# Fitting a minibinder to holo-ACP synthase

Let's begin with the surface our binder covers on holo-[acyl-carrier-protein] synthase from Actinomycetota. On one side is a helical stretch dotted with arginines. On the other is a glycine-rich loop, and between them lie hydrophobic side chains.

Here is the target: MIRGIGVDAVDIERFRTSLGRTPSMRGRLFTEQELADVAEQVDQVRSLAARFAAREAVMKAMGLGLGAFGFHEVWVSRSTSGAPLLHVTGRAAELAVDRGITSWHLSLTHTDLVAIAYVVAE

And here is our starting binder, 63 residues with three helices: VLFFFLDAGTSERLLRIALKLAKKYGIKNPEDFKYLFTAVMAFGEDGDDITEEDEEEAANFVQ

Backbone model:
Amino acid sequence: MIRGIGVDAVDIERFRTSLGRTPSMRGRLFTEQELADVAEQVDQVRSLAARFAAREAVMKAMGLGLGAFGFHEVWVSRSTSGAPLLHVTGRAAELAVDRGITSWHLSLTHTDLVAIAYVVAE
Amino acid sequence: VLFFFLDAGTSERLLRIALKLAKKYGIKNPEDFKYLFTAVMAFGEDGDDITEEDEEEAANFVQ
Repeated sequence: MIRGIGVDAVDIERFRTSLGRTPSMRGRLFTEQELADVAEQVDQVRSLAARFAAREAVMKAMGLGLGAFGFHEVWVSRSTSGAPLLHVTGRAAELAVDRGITSWHLSLTHTDLVAIAYVVAE
Repeated sequence: VLFFFLDAGTSERLLRIALKLAKKYGIKNPEDFKYLFTAVMAFGEDGDDITEEDEEEAANFVQ
């Protein structure tokens, strides 16, 4: 049974500018695992923007907004096939349990201009 | 543009800080406010006080 759906889009160049102005934000918004996963990419910002969009999509899927949970409580890894996998922990996991959510589905895509995350909560 | 559940606690406090900073730095449009609030949340999510340096860094994150 679908419990919620969330979609979010992040402007890649706006996000690039913001991260450049406040470099400490990378560590505050993203886990060490996420930063390591994108470290070899020529342009890491597209992948980070998609991961930020995933956090916002999770909030929307639960009917919540910014401030509902910490930025390190929701994060994205790569499977061996390269597919993105969503991880929901801490306060975010407690909120999910309260809503009867037992599984998460994630899809990421981007254009040259925007990164998009689509999340389904079951 | 802001989908935020206001309840007692850290999130409400940090939203009030973000609104004060928006006024102080002339941040008017909703997308800029989202970036401001993101930074304020990131600096204050552990319950720490938001310092003047944190406020300046949050404003830098916006523009």

Every structure and outcome here is computed from models of the complex, and none is measured. Each trial changes the best design so far, which we call the parent. The residues we change are always the binder's, and the partners they touch are the target's.

## The helical face and its edges

Trial 1 makes D32->S and E45->K. D32 forms a salt bridge with the target's R14, while E45 grazes G70 and F71. The pair is a predicted loss for binding. S32 keeps only a hydrogen bond to R14, and K45 finds no steady partner. Giving up the charge pair is a plausible cause.

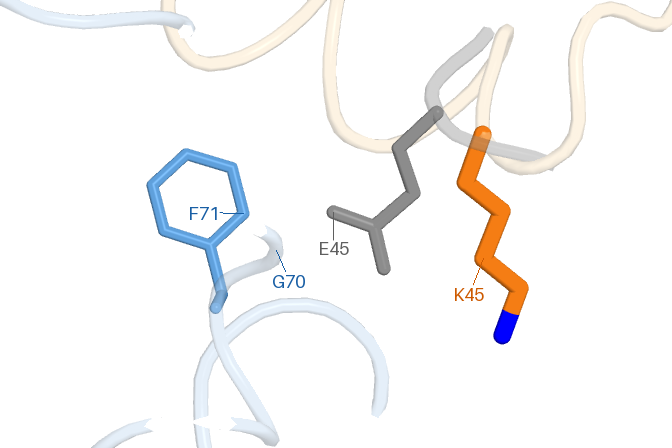
E45->K near the target's G70 and F71, with the old side chain in gray, the new one in orange and target residues in blue. In every panel, a dashed line is a polar contact in that particular model; some don't hold up in repeat predictions, and the text doesn't count them.

Trial 2 makes F4->L, F5->L, Y35->K and F43->W. F4 rests on the target's L66, F5 on L64, Y35 on R14, F15 and S18, and F43 on M25 and R28. With these changes, predicted binding comes out far weaker than the parent's. The binder cannot be placed reliably, so we can only suspect causes, such as trading an aromatic ring for a positive charge beside R14.

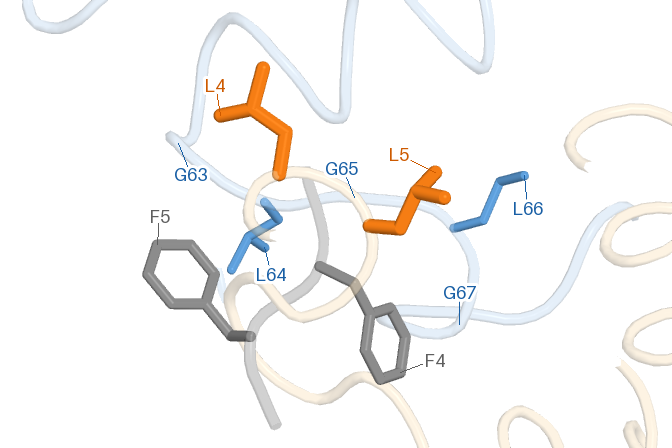
F4->L and F5->L beside target residues G63 to G67, with the variant laid onto the parent's pose.

Trial 3 makes F4->L, L19->E, F43->I and E53->D. F4 lies against the target's L66 and F43 against M25 and R28; the other two have no steady contact. Our calculations indicate that the set is neutral toward complex formation. L4 lets go and I43 keeps only R28, but the binder's E57 picks up contacts with T22, S24 and R28, perhaps compensating.

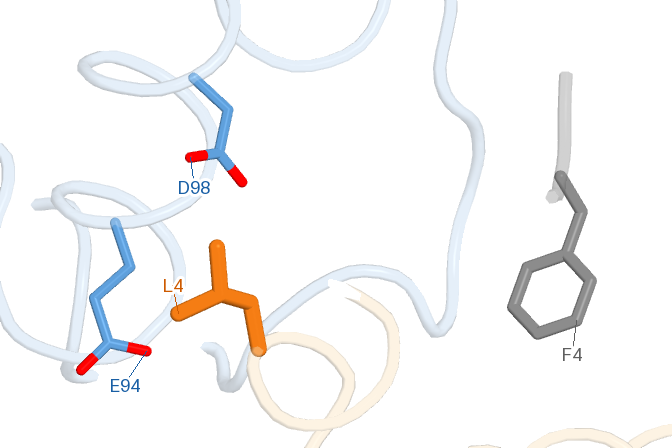
F4->L with the target's E94 and D98, the old binder laid onto the new pose.

Trial 4 makes F43->I and N60->A. Again F43 covers the target's M25 and R28, while N60 brushes R21 and T22. This pair is a predicted gain for binding, and it becomes the parent. I43 leans on R28, the binder's E57 hydrogen-bonds to S24, and its F61 reaches L29, though some other contacts go. The smaller side chain may let its neighbours settle, and alanine suits a helix, but neither change is tested alone.

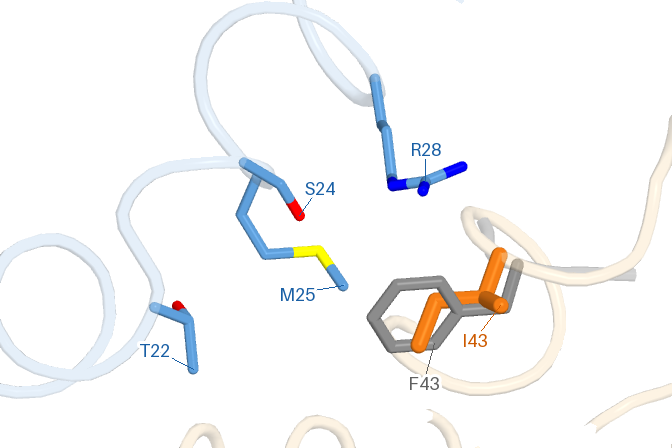
F43->I among the target's T22, S24, M25 and R28.

## The glycine-rich loop and the hydrophobic patch

Trial 5 makes E31->H and M41->R. E31 skims the target's R14, and M41 lies across G67 and F71. With this pair, predicted binding comes out weaker than the parent's. R41 keeps those contacts and hydrogen-bonds to the backbone of F69, but the binder's S11 loses G67. Arginine's bulk, or the lost negative charge near R14, may outweigh the new bond.

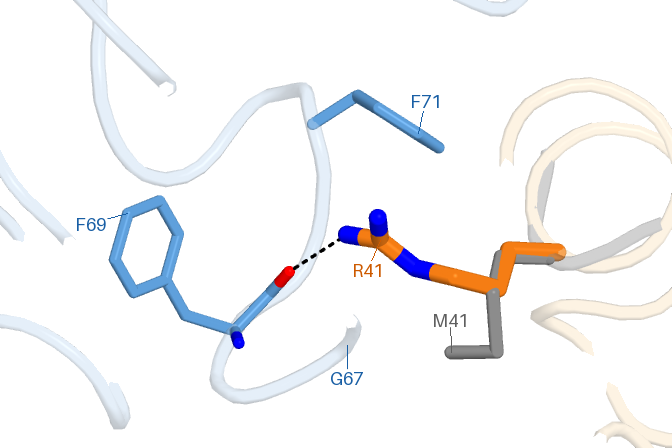
M41->R beside the target's G67, F69 and F71.

Trial 6 makes M41->Q and Q63->R. M41 touches the target's G67 and F71, and Q63 has a backbone hydrogen bond with R21. Our calculations indicate that these changes are neutral toward complex formation, so the parent stays. R63 keeps that bond. Q41 stays against F71 and bonds to the F69 backbone, while the binder's S11 again loses G67. It looks like an even trade along the loop.

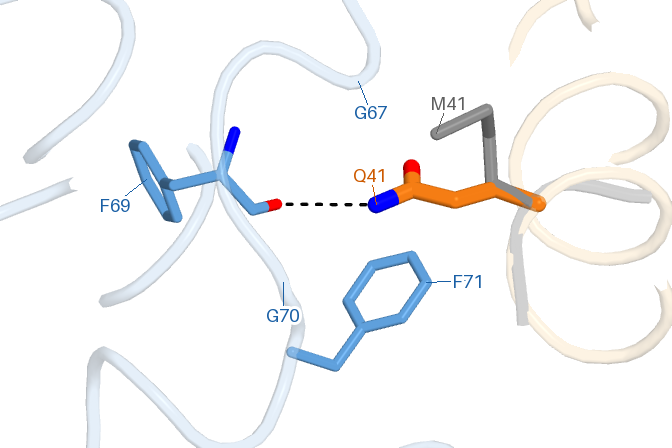
M41->Q with the target's G67, F69, G70 and F71.

Trial 7 makes F4->T and A42->L. In this parent F4 rests on the target's L64, and A42 nestles among M25, R28 and F71. The pair is predicted to be binding-neutral. T4 loses contact, and L42 reaches farther, to L29, while the binder's F61 loses L29 and its I43 loses R28. Leucine seems to fit, but at its neighbours' expense.

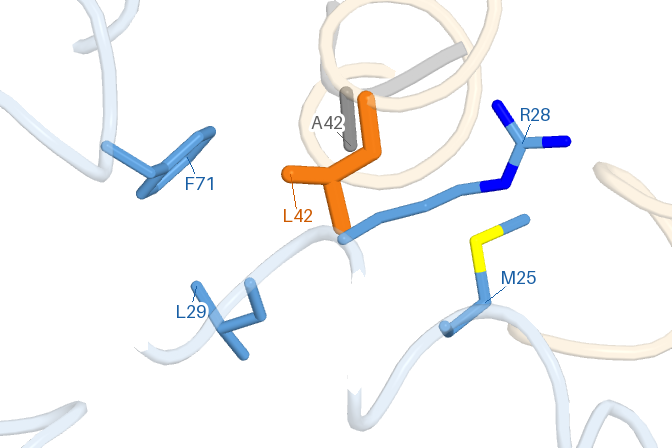
A42->L among the target's M25, R28, L29 and F71.

Trial 8 makes E31->R, K34->L, M41->V and E45->D. M41 covers the target's G67 and F71. The rest touch lightly: E31 at R14, K34 at D8, E56 and L66, and E45 at R28, G70 and F71. With these changes, predicted binding comes out far weaker than the parent's. The pose shifts, and although V41 adds L66, the binder's F61 loses L29. Arginine near R14 and the loss of lysine near two acids may both spoil the charge match.

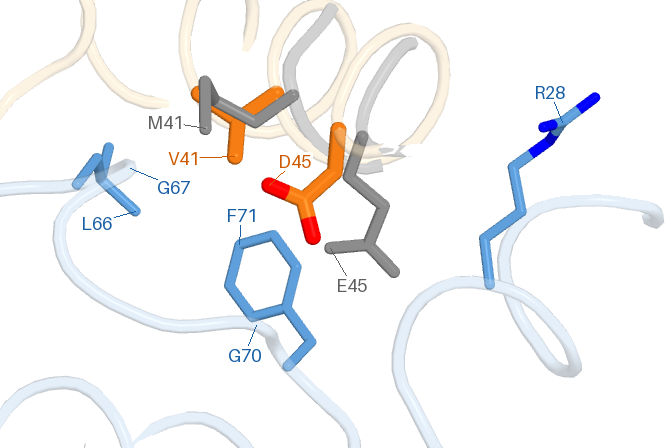
M41->V and E45->D near the target's R28, L66, G67, G70 and F71.

## Around the target's arginines

Trial 9 makes F5->A, D32->N, I43->R and Q63->N. F5 now lies on the target's L66, D32 pairs with R14, I43 leans on R28, and Q63 bonds to R21. Our calculations indicate that the set disfavors complex formation. A5 leaves L66, and N63 moves to T17. Charge is a likely culprit: N32 reduces the salt bridge to a hydrogen bond, and R43 puts a positive charge close to R28.

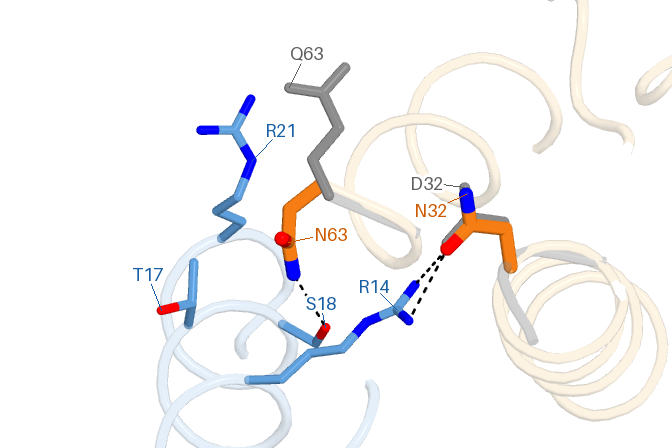
Q63->N and D32->N with the target's R14, T17, S18 and R21.

Trial 10 makes F4->T, S11->L, K34->E and F61->L. F4 touches the target's L64, S11 bonds to the G67 backbone, K34 hovers by D8, E56 and L66, and F61 spans S18, T22, M25 and L29. The set is a large predicted loss for binding. No trustworthy arrangement emerges. F4->T was tolerated in trial 7, so suspicion falls on the lost hydroxyl, the acid placed near acids, or the missing ring at 61.

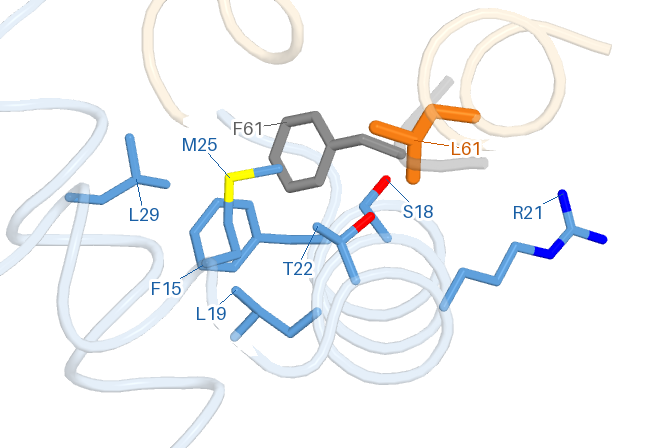
F61->L amid the target's F15, S18, L19, R21, T22, M25 and L29.

Trial 11 makes D7->W, Y35->D, I43->W and E45->M. Y35 covers the target's R14, F15 and S18, and I43 meets R28. D7 just reaches R91, and E45 skims R28, G70 and F71. With these changes, predicted binding comes out far weaker than the parent's. The pose shifts, W7 meets G65, and W43 spreads over T22, M25 and R28. D35 gains a salt bridge to R14, which probably cannot replace the ring's broad contact.

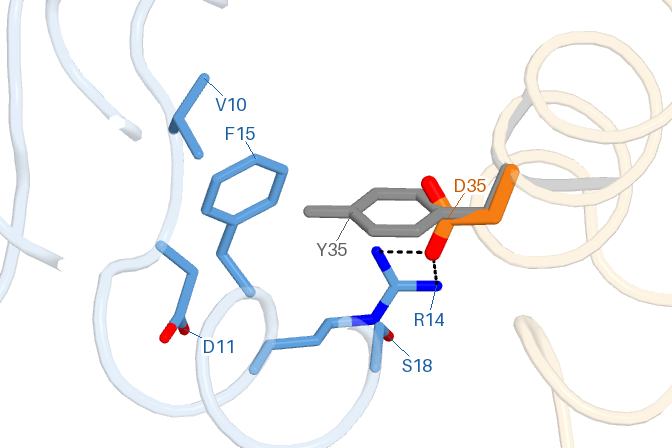
Y35->D near the target's V10, D11, R14, F15 and S18.

Trial 12 makes E31->D, K34->R, A42->E and E57->R. E31 grazes the target's R14, and K34 grazes D8, E56 and L66. A42 sits among M25, R28 and F71, while E57 touches T22 and hydrogen-bonds to S24. Our calculations indicate that the set strongly disfavors complex formation. The binder's position is uncertain, but burying a carboxylate at 42 could be costly, as could reversing the charge at 57.

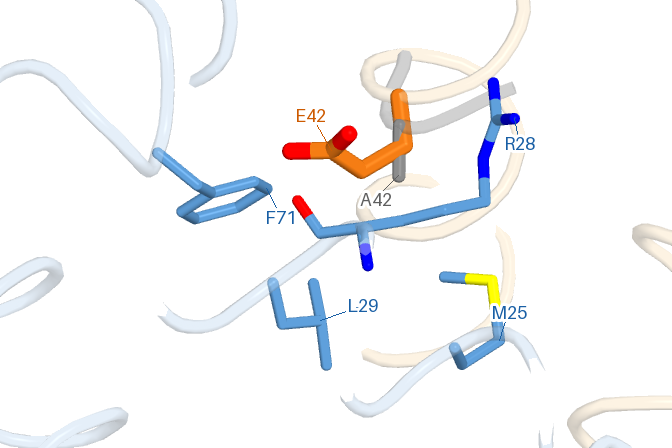
A42->E among the target's M25, R28, L29 and F71.

Trial 13 makes F4->L, E45->R, E57->R and A60->G. F4 rests on the target's L64, and E57 holds T22 and S24. E45 brushes R28, G70 and F71, and A60 brushes R21 and T22. This is a large predicted loss for binding. R45 gains a salt bridge with E73, but R57 drops the S24 bond and sits near R28. That repulsion, or glycine loosening the third helix, may outweigh the new bridge.

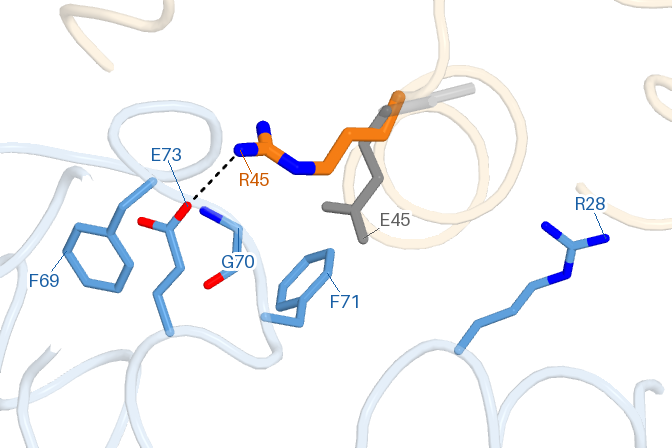
E45->R with the target's R28, F69, G70, F71 and E73.

## The third helix and the loop's rim

Trial 14 makes F4->L, D7->F, F37->Y and E57->P. F4 touches the target's L64, D7 skims R91, F37 lies on L66, and E57 holds T22 and S24. With these changes, predicted binding comes out far weaker than the parent's. L4 and F7 find no steady partner, while Y37 keeps L66. Proline cannot make the S24 bond and may distort the helix carrying the binder's F61, which trades L29 for L19.

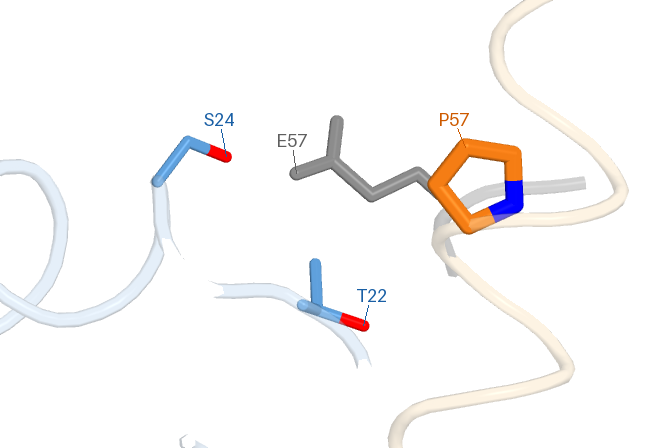
E57->P beside the target's T22 and S24.

Trial 15 makes F4->Y, K34->F, I43->L and E57->I. F4 meets the target's L64, K34 lies loosely by D8, E56 and L66, I43 meets R28, and E57 holds T22 and S24. Our calculations indicate that the set disfavors complex formation. F34 settles against F52, E56 and L66, and L43 adds M25. But Y4 loses contact, I57 cannot bond to S24, and the binder's Y35 loses F15. The added hydrophobic contact apparently fails to repay those losses.

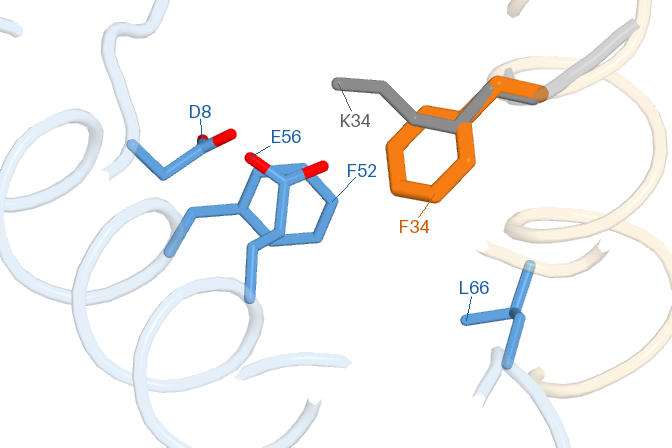
K34->F among the target's D8, F52, E56 and L66.

Trial 16 makes D7->T, A8->P, S11->R and M41->Q. D7 skims the target's R91, A8 has no steady partner, S11 bonds to the G67 backbone, and M41 covers G67 and F71. The set is a predicted gain for binding, and it becomes the parent. T7 and P8 make no steady contact. R11 bonds to the L66 backbone and Q41 to the F69 backbone, while the binder's L6 and F33 join the loop. In trial 6, Q41 came with a lost bond at 11; arginine's reach may let both positions hold on, though no variant isolates this.

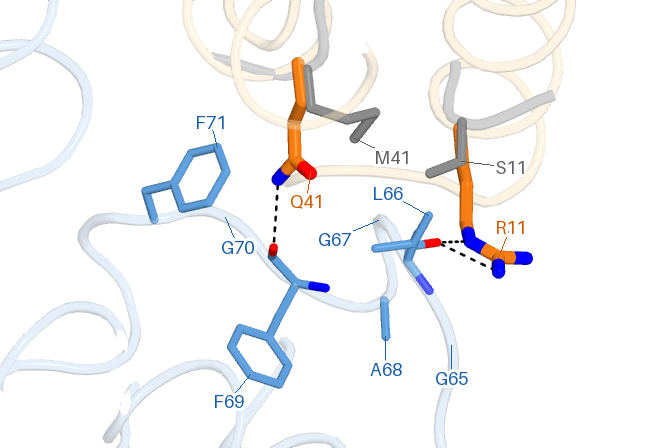
M41->Q and S11->R along target residues G65 to F71.

Trial 17 makes F5->L and A60->R. F5 now only grazes the target's E73 and R91, and A60 has a backbone hydrogen bond with R21. With this pair, predicted binding comes out about equal to the parent's, and the parent stays. L5 grazes the same residues, and R60 only brushes R21 and T22. Both side chains seem peripheral.

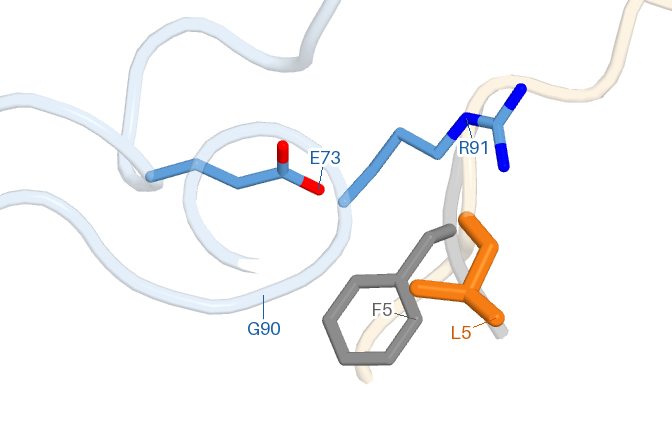
F5->L near the target's E73, G90 and R91.

## The whole interface

The best design comes from trial 16 and carries D7->T, A8->P, S11->R, M41->Q, F43->I and N60->A. Its interface is modelled with confidence, and its predicted binding is far better than the starting design's.

Here is its sequence: VLFFFLTPGTRERLLRIALKLAKKYGIKNPEDFKYLFTAVQAIGEDGDDITEEDEEEAAAFVQ

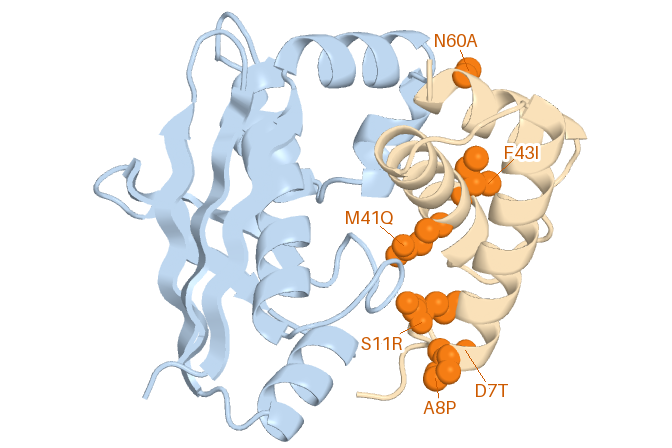
The final complex, with the target in pale blue, the binder in pale orange and the side chains that differ from the start as orange spheres.

So what does this target want? Since changes came in groups, each answer is an inference. On the helical face, the predictions favor aromatic rings at binder positions 35 and 61, covering the target's F15, S18, M25 and L29. They favor an acid at 32 for R14, glutamate at 57 for S24, and a lysine at 34 that can pair with D8. In the middle, they favor keeping the binder's T38 against L29, F52 and F71, with modest hydrophobic side chains at 42 and 43.

Along the target's loop, they favor long hydrogen-bond donors, R11 and Q41, reaching the backbone, with the binder's L6, F33 and F37 supplying nonpolar contact. Binder positions 4, 5 and 63 look more forgiving. The predictions argue against positive charges facing the target's R14 or R28, an acid at binder position 42, tryptophan at 43, and proline or glycine in the third helix. They also give no support to buying a new salt bridge at the cost of an aromatic contact.